The target is a KOW domain-containing protein, possibly a single domain of it. The site considered here is made of beta strands, their adjoining loops and a short helical turn.

Target sequence: MKNMAIANLKDGDDCKVIGGTHAGKCGKVRDINTSKTGHITITVVQENGDRFKTLGKNVVVIPQENP

The binder is a nanobody (VHH) of 126 residues, with this starting sequence: QVQLVESGGGLVQPGGSLRLSCAASGFSMATDTNYILGWFRQAPGQGLEAVAAILLDDGSIYYADSVKGRFTISRDNSKNTLYLQMNSLRAEDTAVYYCAAIDRASLNPLNFFYYWGQGTLVTVSS

Numbering is sequential along each chain and follows no antibody scheme. Residues belong to the binder unless marked as the target's. Each variant is built on and compared with the parent, the best design so far. All structures and outcomes are computational estimates, and none has been measured.

What does R104->L do in CDR3?

Result: The variant ranks worse, and the starting design remains the parent. Neither can be placed reliably on the target, so contacts cannot explain the difference.

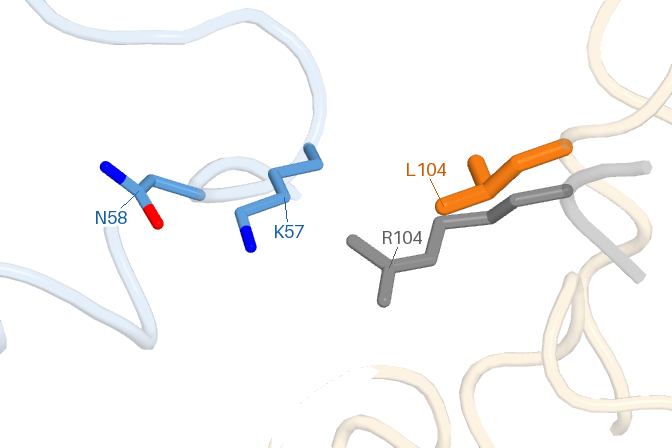
R104->L near target K57 and N58, with the old side chain gray, the new one orange and target residues blue. Only one of the repeated predictions is pictured each time, with dashes for its possible hydrogen bonds; the text counts only contacts that most of the models share.

How does N111->S + F112->Q, further along CDR3, fare?

Result: It is a predicted gain and becomes the parent. A defined pose appears, with S111 hydrogen bonding to target N8. Q112 pairs its backbone with target A7 and hydrogen bonds to the backbone of target V59. Glutamine offers polar groups that phenylalanine lacks, which may help position the loop, though either substitution could be responsible.

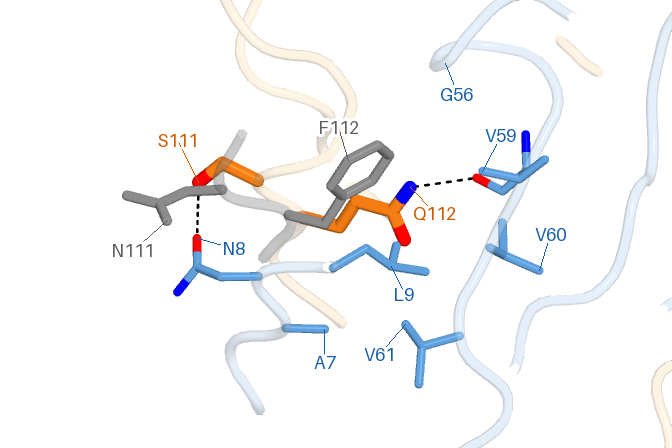
N111->S + F112->Q with target A7, N8 and V59.

What follows from I102->V + L110->W + F113->A in CDR3?

Result: The variant ranks worse and is dropped. In the parent, I102 rests on target V60, F113 on target I6, and L110 among target L9, I32, I40, I42 and G56. The pose now becomes uncertain. Tryptophan may be too bulky for that hydrophobic patch, but its effect is not isolated.

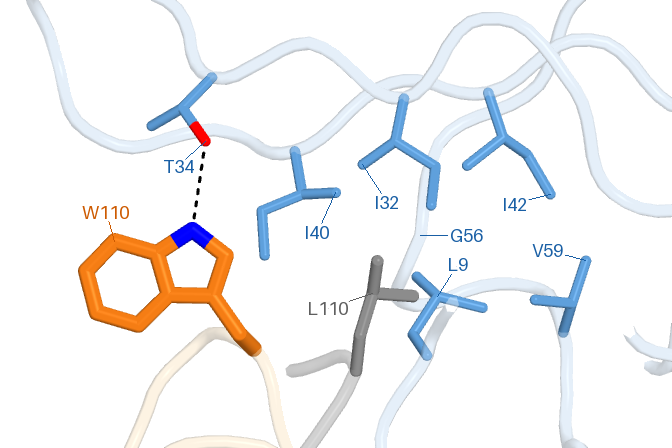
L110->W with target L9, I32, I40 and I42.

How does the CDR3 combination S106->E + S111->D + F113->V compare?

Result: It ranks better, and all three substitutions carry forward. Position 113 moves its packing from target I6 to target M4, and Q112 gains contact with target V60. D111 only grazes target N8, where serine made a hydrogen bond, and position 106 has no consistent partner before or after. The rearranged packing may account for the gain.

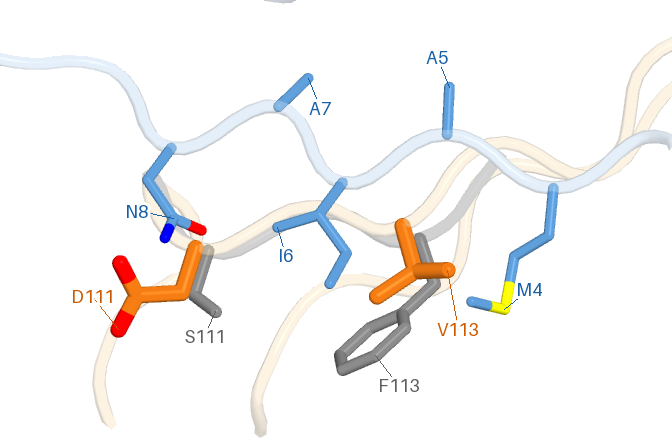
S111->D + F113->V with target M4, I6 and N8.

What happens with R104->W + Y114->L in CDR3?

Result: The modelled interface deteriorates sharply, and the parent stays. W104 lies against target K57 but lacks arginine's hydrogen bond to its backbone. L114 keeps the backbone pairing with target A5, yet gives up tyrosine's packing on target A7, V61 and P63 and its hydrogen bond to the target V61 backbone. New contacts from D111 apparently cannot compensate.

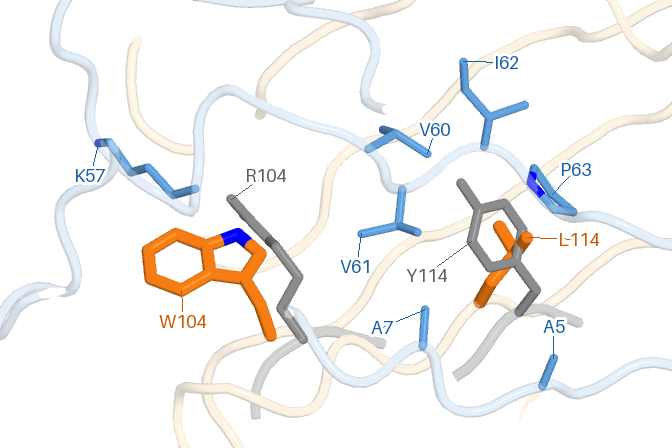
R104->W + Y114->L with target A7, K57, V61 and P63.

Where does L110->Y + V113->E in CDR3 rank?

Result: Far worse than the parent, which is retained. No reliable pose remains. Tyrosine may crowd the patch around target L9 and I40, while glutamate puts a charge where valine met the nonpolar target M4.

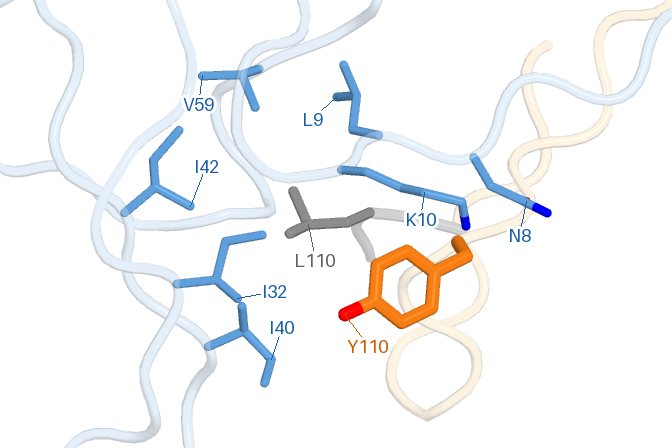
L110->Y, laid onto the parent's pose, with target L9, I32 and I40.

What is the effect of L56->G in CDR2?

Result: It is predicted to be deleterious and is not kept. Neither residue contacts the target consistently, although I102 loses its packing on target V60. Glycine's flexibility may unsettle the loops indirectly.

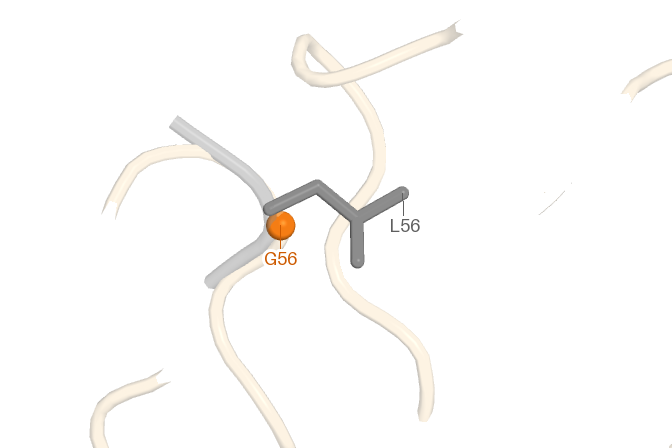
L56->G, with no target residue close enough to draw.

How does Y62->A + L110->N + Y114->F, spanning CDR2 and CDR3, fare?

Result: It ranks about the same, so the parent stands. A62 loses the hydrogen bond to target K16 but still touches target I18. N110 keeps the backbone bond to target L9 without leucine's packing. F114 retains contact with target A7 and P63, though not with target V61. New contacts elsewhere, including I36 with target V60 and L48 with target P63, may offset the losses.

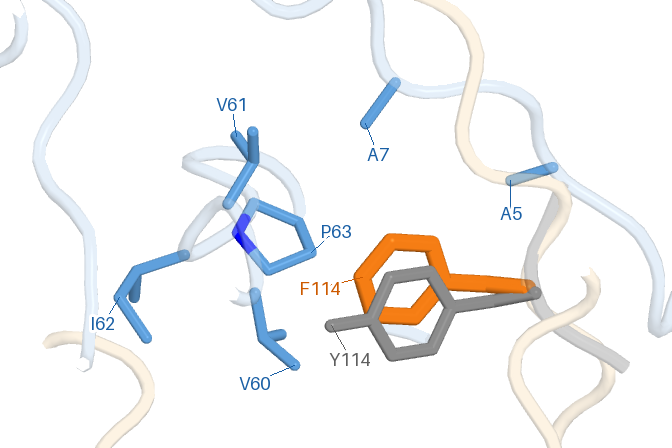
Y114->F with target A7, V60, V61 and P63.

What comes of L110->V + Y114->M + Y115->H?

Result: The variant is expected to be a much weaker binder and is discarded. Its placement becomes uncertain. Shortening L110, removing the ring of Y114 and replacing Y115, which lay against target M4, plausibly disturb several CDR3 supports at once.

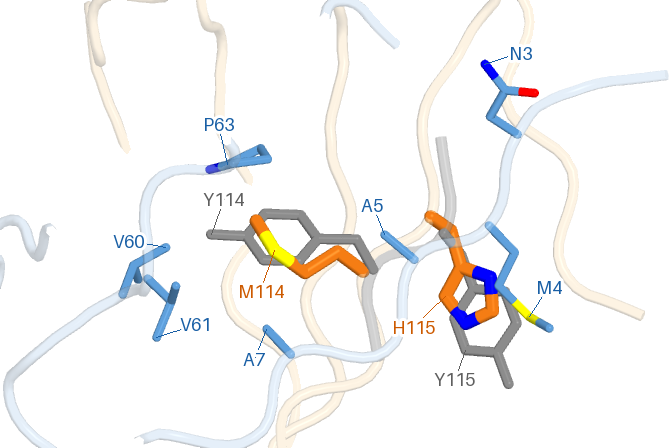
Y114->M + Y115->H with target M4, A7 and P63.

How does R104->Q + Q112->Y + V113->S in CDR3 compare with the parent?

Result: It is a large predicted loss and is set aside. In the parent, R104 and Q112 hydrogen bond to the target backbone at K57 and V59, respectively, and V113 rests on target M4. The variant has no dependable pose. Glutamine may lack arginine's reach, tyrosine may be too large at 112, and serine offers little nonpolar surface, but these effects cannot be separated.

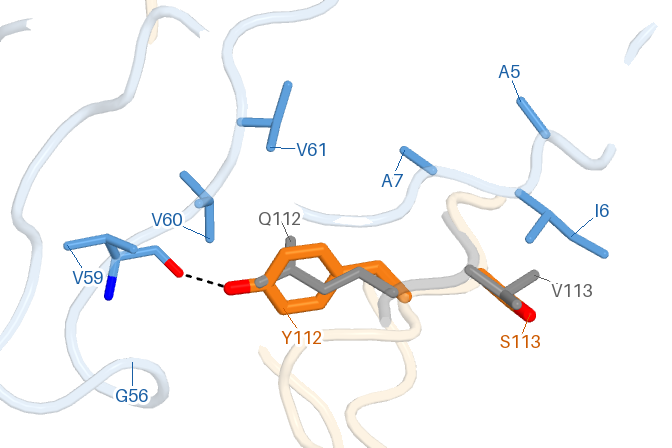
Q112->Y + V113->S with target I6, A7, V59 and V60.

What about L55->S + D111->V, in CDR2 and CDR3?

Result: This is a predicted loss, and the parent stays. Leucine packed against target I18, which the small, polar serine scarcely reaches, and V111 only brushes target I6, A7 and N8. D57's packing on target K57 and D58's salt bridge to it also disappear, suggesting a loosened CDR2.

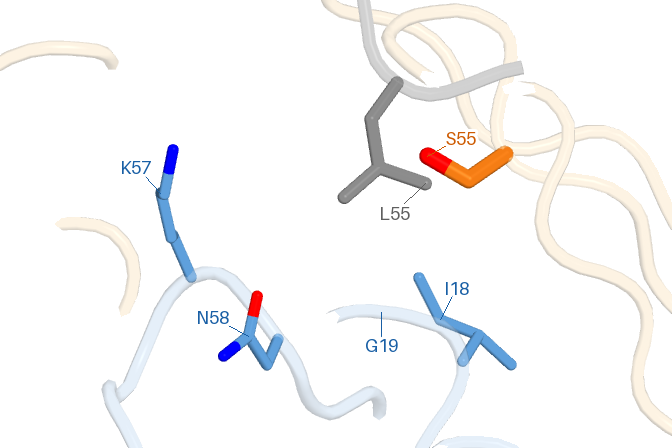
L55->S with target I18 and K57.

What does D111->P do?

Result: The modelled interface improves greatly, and this variant becomes the parent. Proline itself makes only glancing contact with target A7 and N8, much as aspartate did with the latter. Elsewhere, E106 gains a hydrogen bond to target H39 and R104 packs against target K57 despite their like charges, while I102 and L110 shed some packing. Proline restricts the backbone, so it may hold CDR3 in a shape that suits the site.

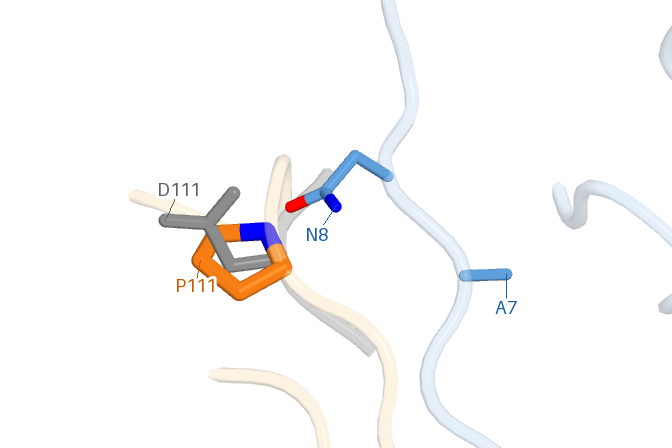
D111->P with target A7 and N8.

How does R104->L fare in this parent?

Result: It ranks far worse, so arginine stays. Leucine still lies against target K57 and removes the close approach of two positive charges, but its side chain cannot hydrogen bond to that residue's backbone. Y62 also loses its bond to target K16, and E106 and L107 lose their packing on target H39. Arginine's hydrogen bond seems to be worth more than the repulsion costs.

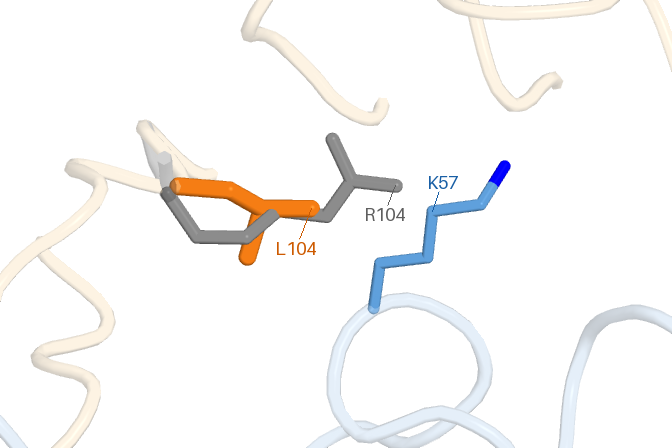
R104->L with target K57.

What is the effect of M29->I in CDR1?

Result: It is predicted to be neutral and is not carried forward. Neither side chain has a consistent partner on the target, so exchanging one hydrophobic residue for another probably matters little here.

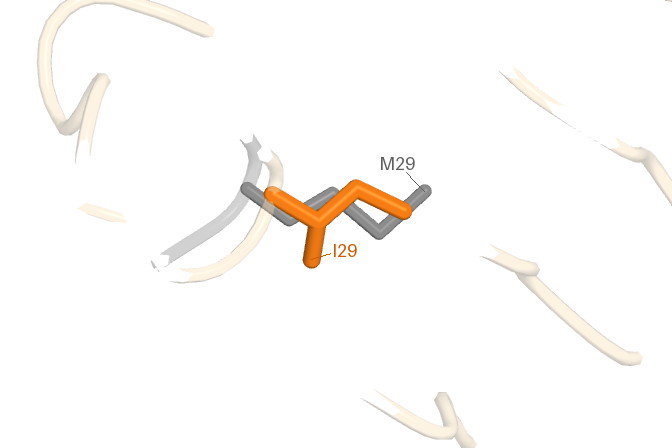
M29->I, with no target residue near enough to show.

What follows from A105->D in CDR3?

Result: The ranking is essentially unchanged, and the parent is kept. Neither alanine nor aspartate engages the target steadily. The neighboring E106 loses its hydrogen bond and packing with target H39, which suggests that these contacts are not essential on their own.

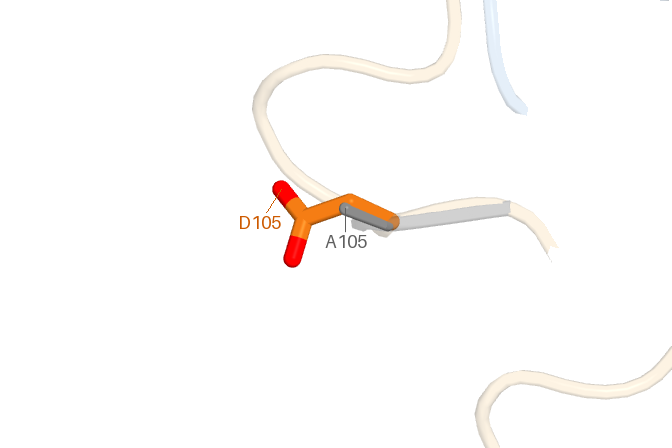
A105->D, with no target residue within drawing range.

What happens with E106->D in CDR3?

Result: The substitution is predicted to be strongly deleterious, and glutamate remains. Aspartate has the same charge but is one methylene shorter, and it only skims target G38 and I40 where glutamate bonds to target H39. L107 also loses its packing on target H39 and its backbone pairing with target I40, and P109 no longer rests on target I40. Since A105->D tolerates losing the E106 contacts, this wider disturbance is the likelier cause.

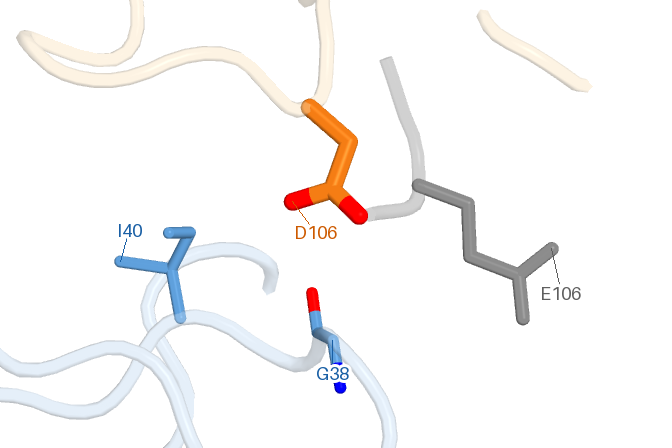
E106->D, with the parent laid onto the variant's pose, beside target G38 and I40.

Where does Y62->M + L107->V + Y114->M, across CDR2 and CDR3, rank?

Result: It ranks far worse and is dropped. M62 lies against target K16, I18, A23 and G24 but lacks tyrosine's hydrogen bond. V107 loses leucine's hold on target H39 and I40. M114 keeps the backbone pairing with target A5 and the packing on target P63, while giving up target A7 and V61. Any of these losses could contribute, and new contacts from I102 and P109 apparently do not make up for them.

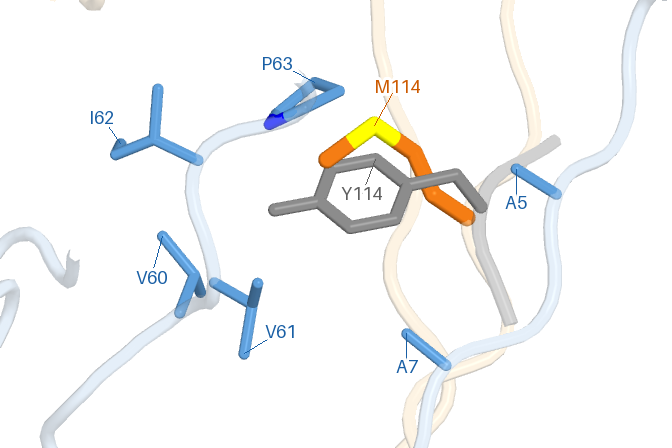
Y114->M with target A5, A7, V61 and P63.

What comes of P109->S + L110->I + P111->Y in CDR3?

Result: The variant is expected to be a much weaker binder, and the parent stands. P109 sits against target I40, G56 and K57, whereas serine only grazes target I40. I110 keeps its contacts with target L9 and I40 but loses target I32. Y111 adds packing on target I6 and N8, yet E106 and L107 lose their hydrogen bonds to target H39 and I40. Removing both prolines may let the loop relax away from that strand.

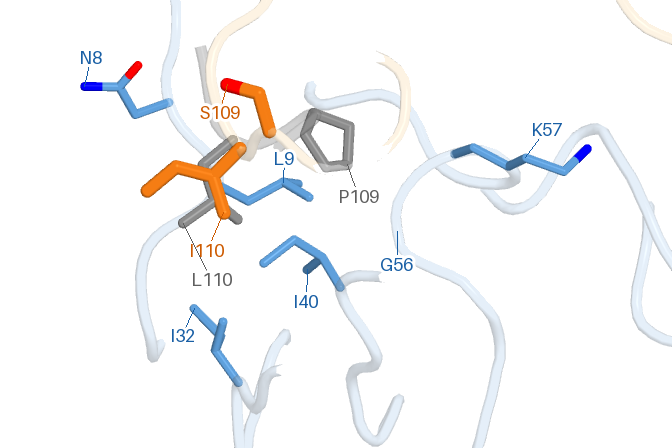
P109->S + L110->I with target L9, I32, I40, G56 and K57.

The best design overall is the D111->P variant. It ranks far better than the starting design, has a confidently predicted interface, and differs from the start by S106->E + N111->P + F112->Q + F113->V.

Final sequence: QVQLVESGGGLVQPGGSLRLSCAASGFSMATDTNYILGWFRQAPGQGLEAVAAILLDDGSIYYADSVKGRFTISRDNSKNTLYLQMNSLRAEDTAVYYCAAIDRAELNPLPQVYYWGQGTLVTVSS

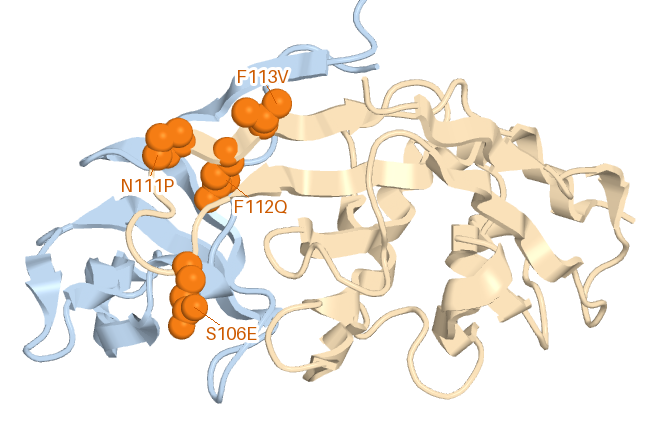
The final complex, with the target pale blue, the binder pale orange and the side chains that differ from the start as orange spheres.

Against this target, the predictions favor a CDR3 that pairs with the target's backbone: L107 with target I40, L110 with target L9, Q112 with target A7 and Y114 with target A5. They favor proline at 111, probably for the shape it gives the loop, and polar side chains with enough reach at R104, E106 and Q112. Nonpolar packing comes from P109, from L110 against target L9, I32 and I40, and from V113 and Y115 against target M4. An aromatic ring appears to suit 114, although that position is only ever changed along with others.

Outside CDR3, the favored design covers target I18 with I36, L55 and Y62, and meets target K57 with the acidic D57 and D58. Framework residues F40, L48, Y98 and W116 add packing along the target's C-terminal stretch.

The predictions disfavor leucine at 104, a shorter acid at 106 and glycine at 56. With less certainty, because the substitutions come in combination, they also argue against bulky aromatics at 110 or 112, polar residues at 55 or 113, loss of the ring at 114, and replacing the prolines at 109 and 111.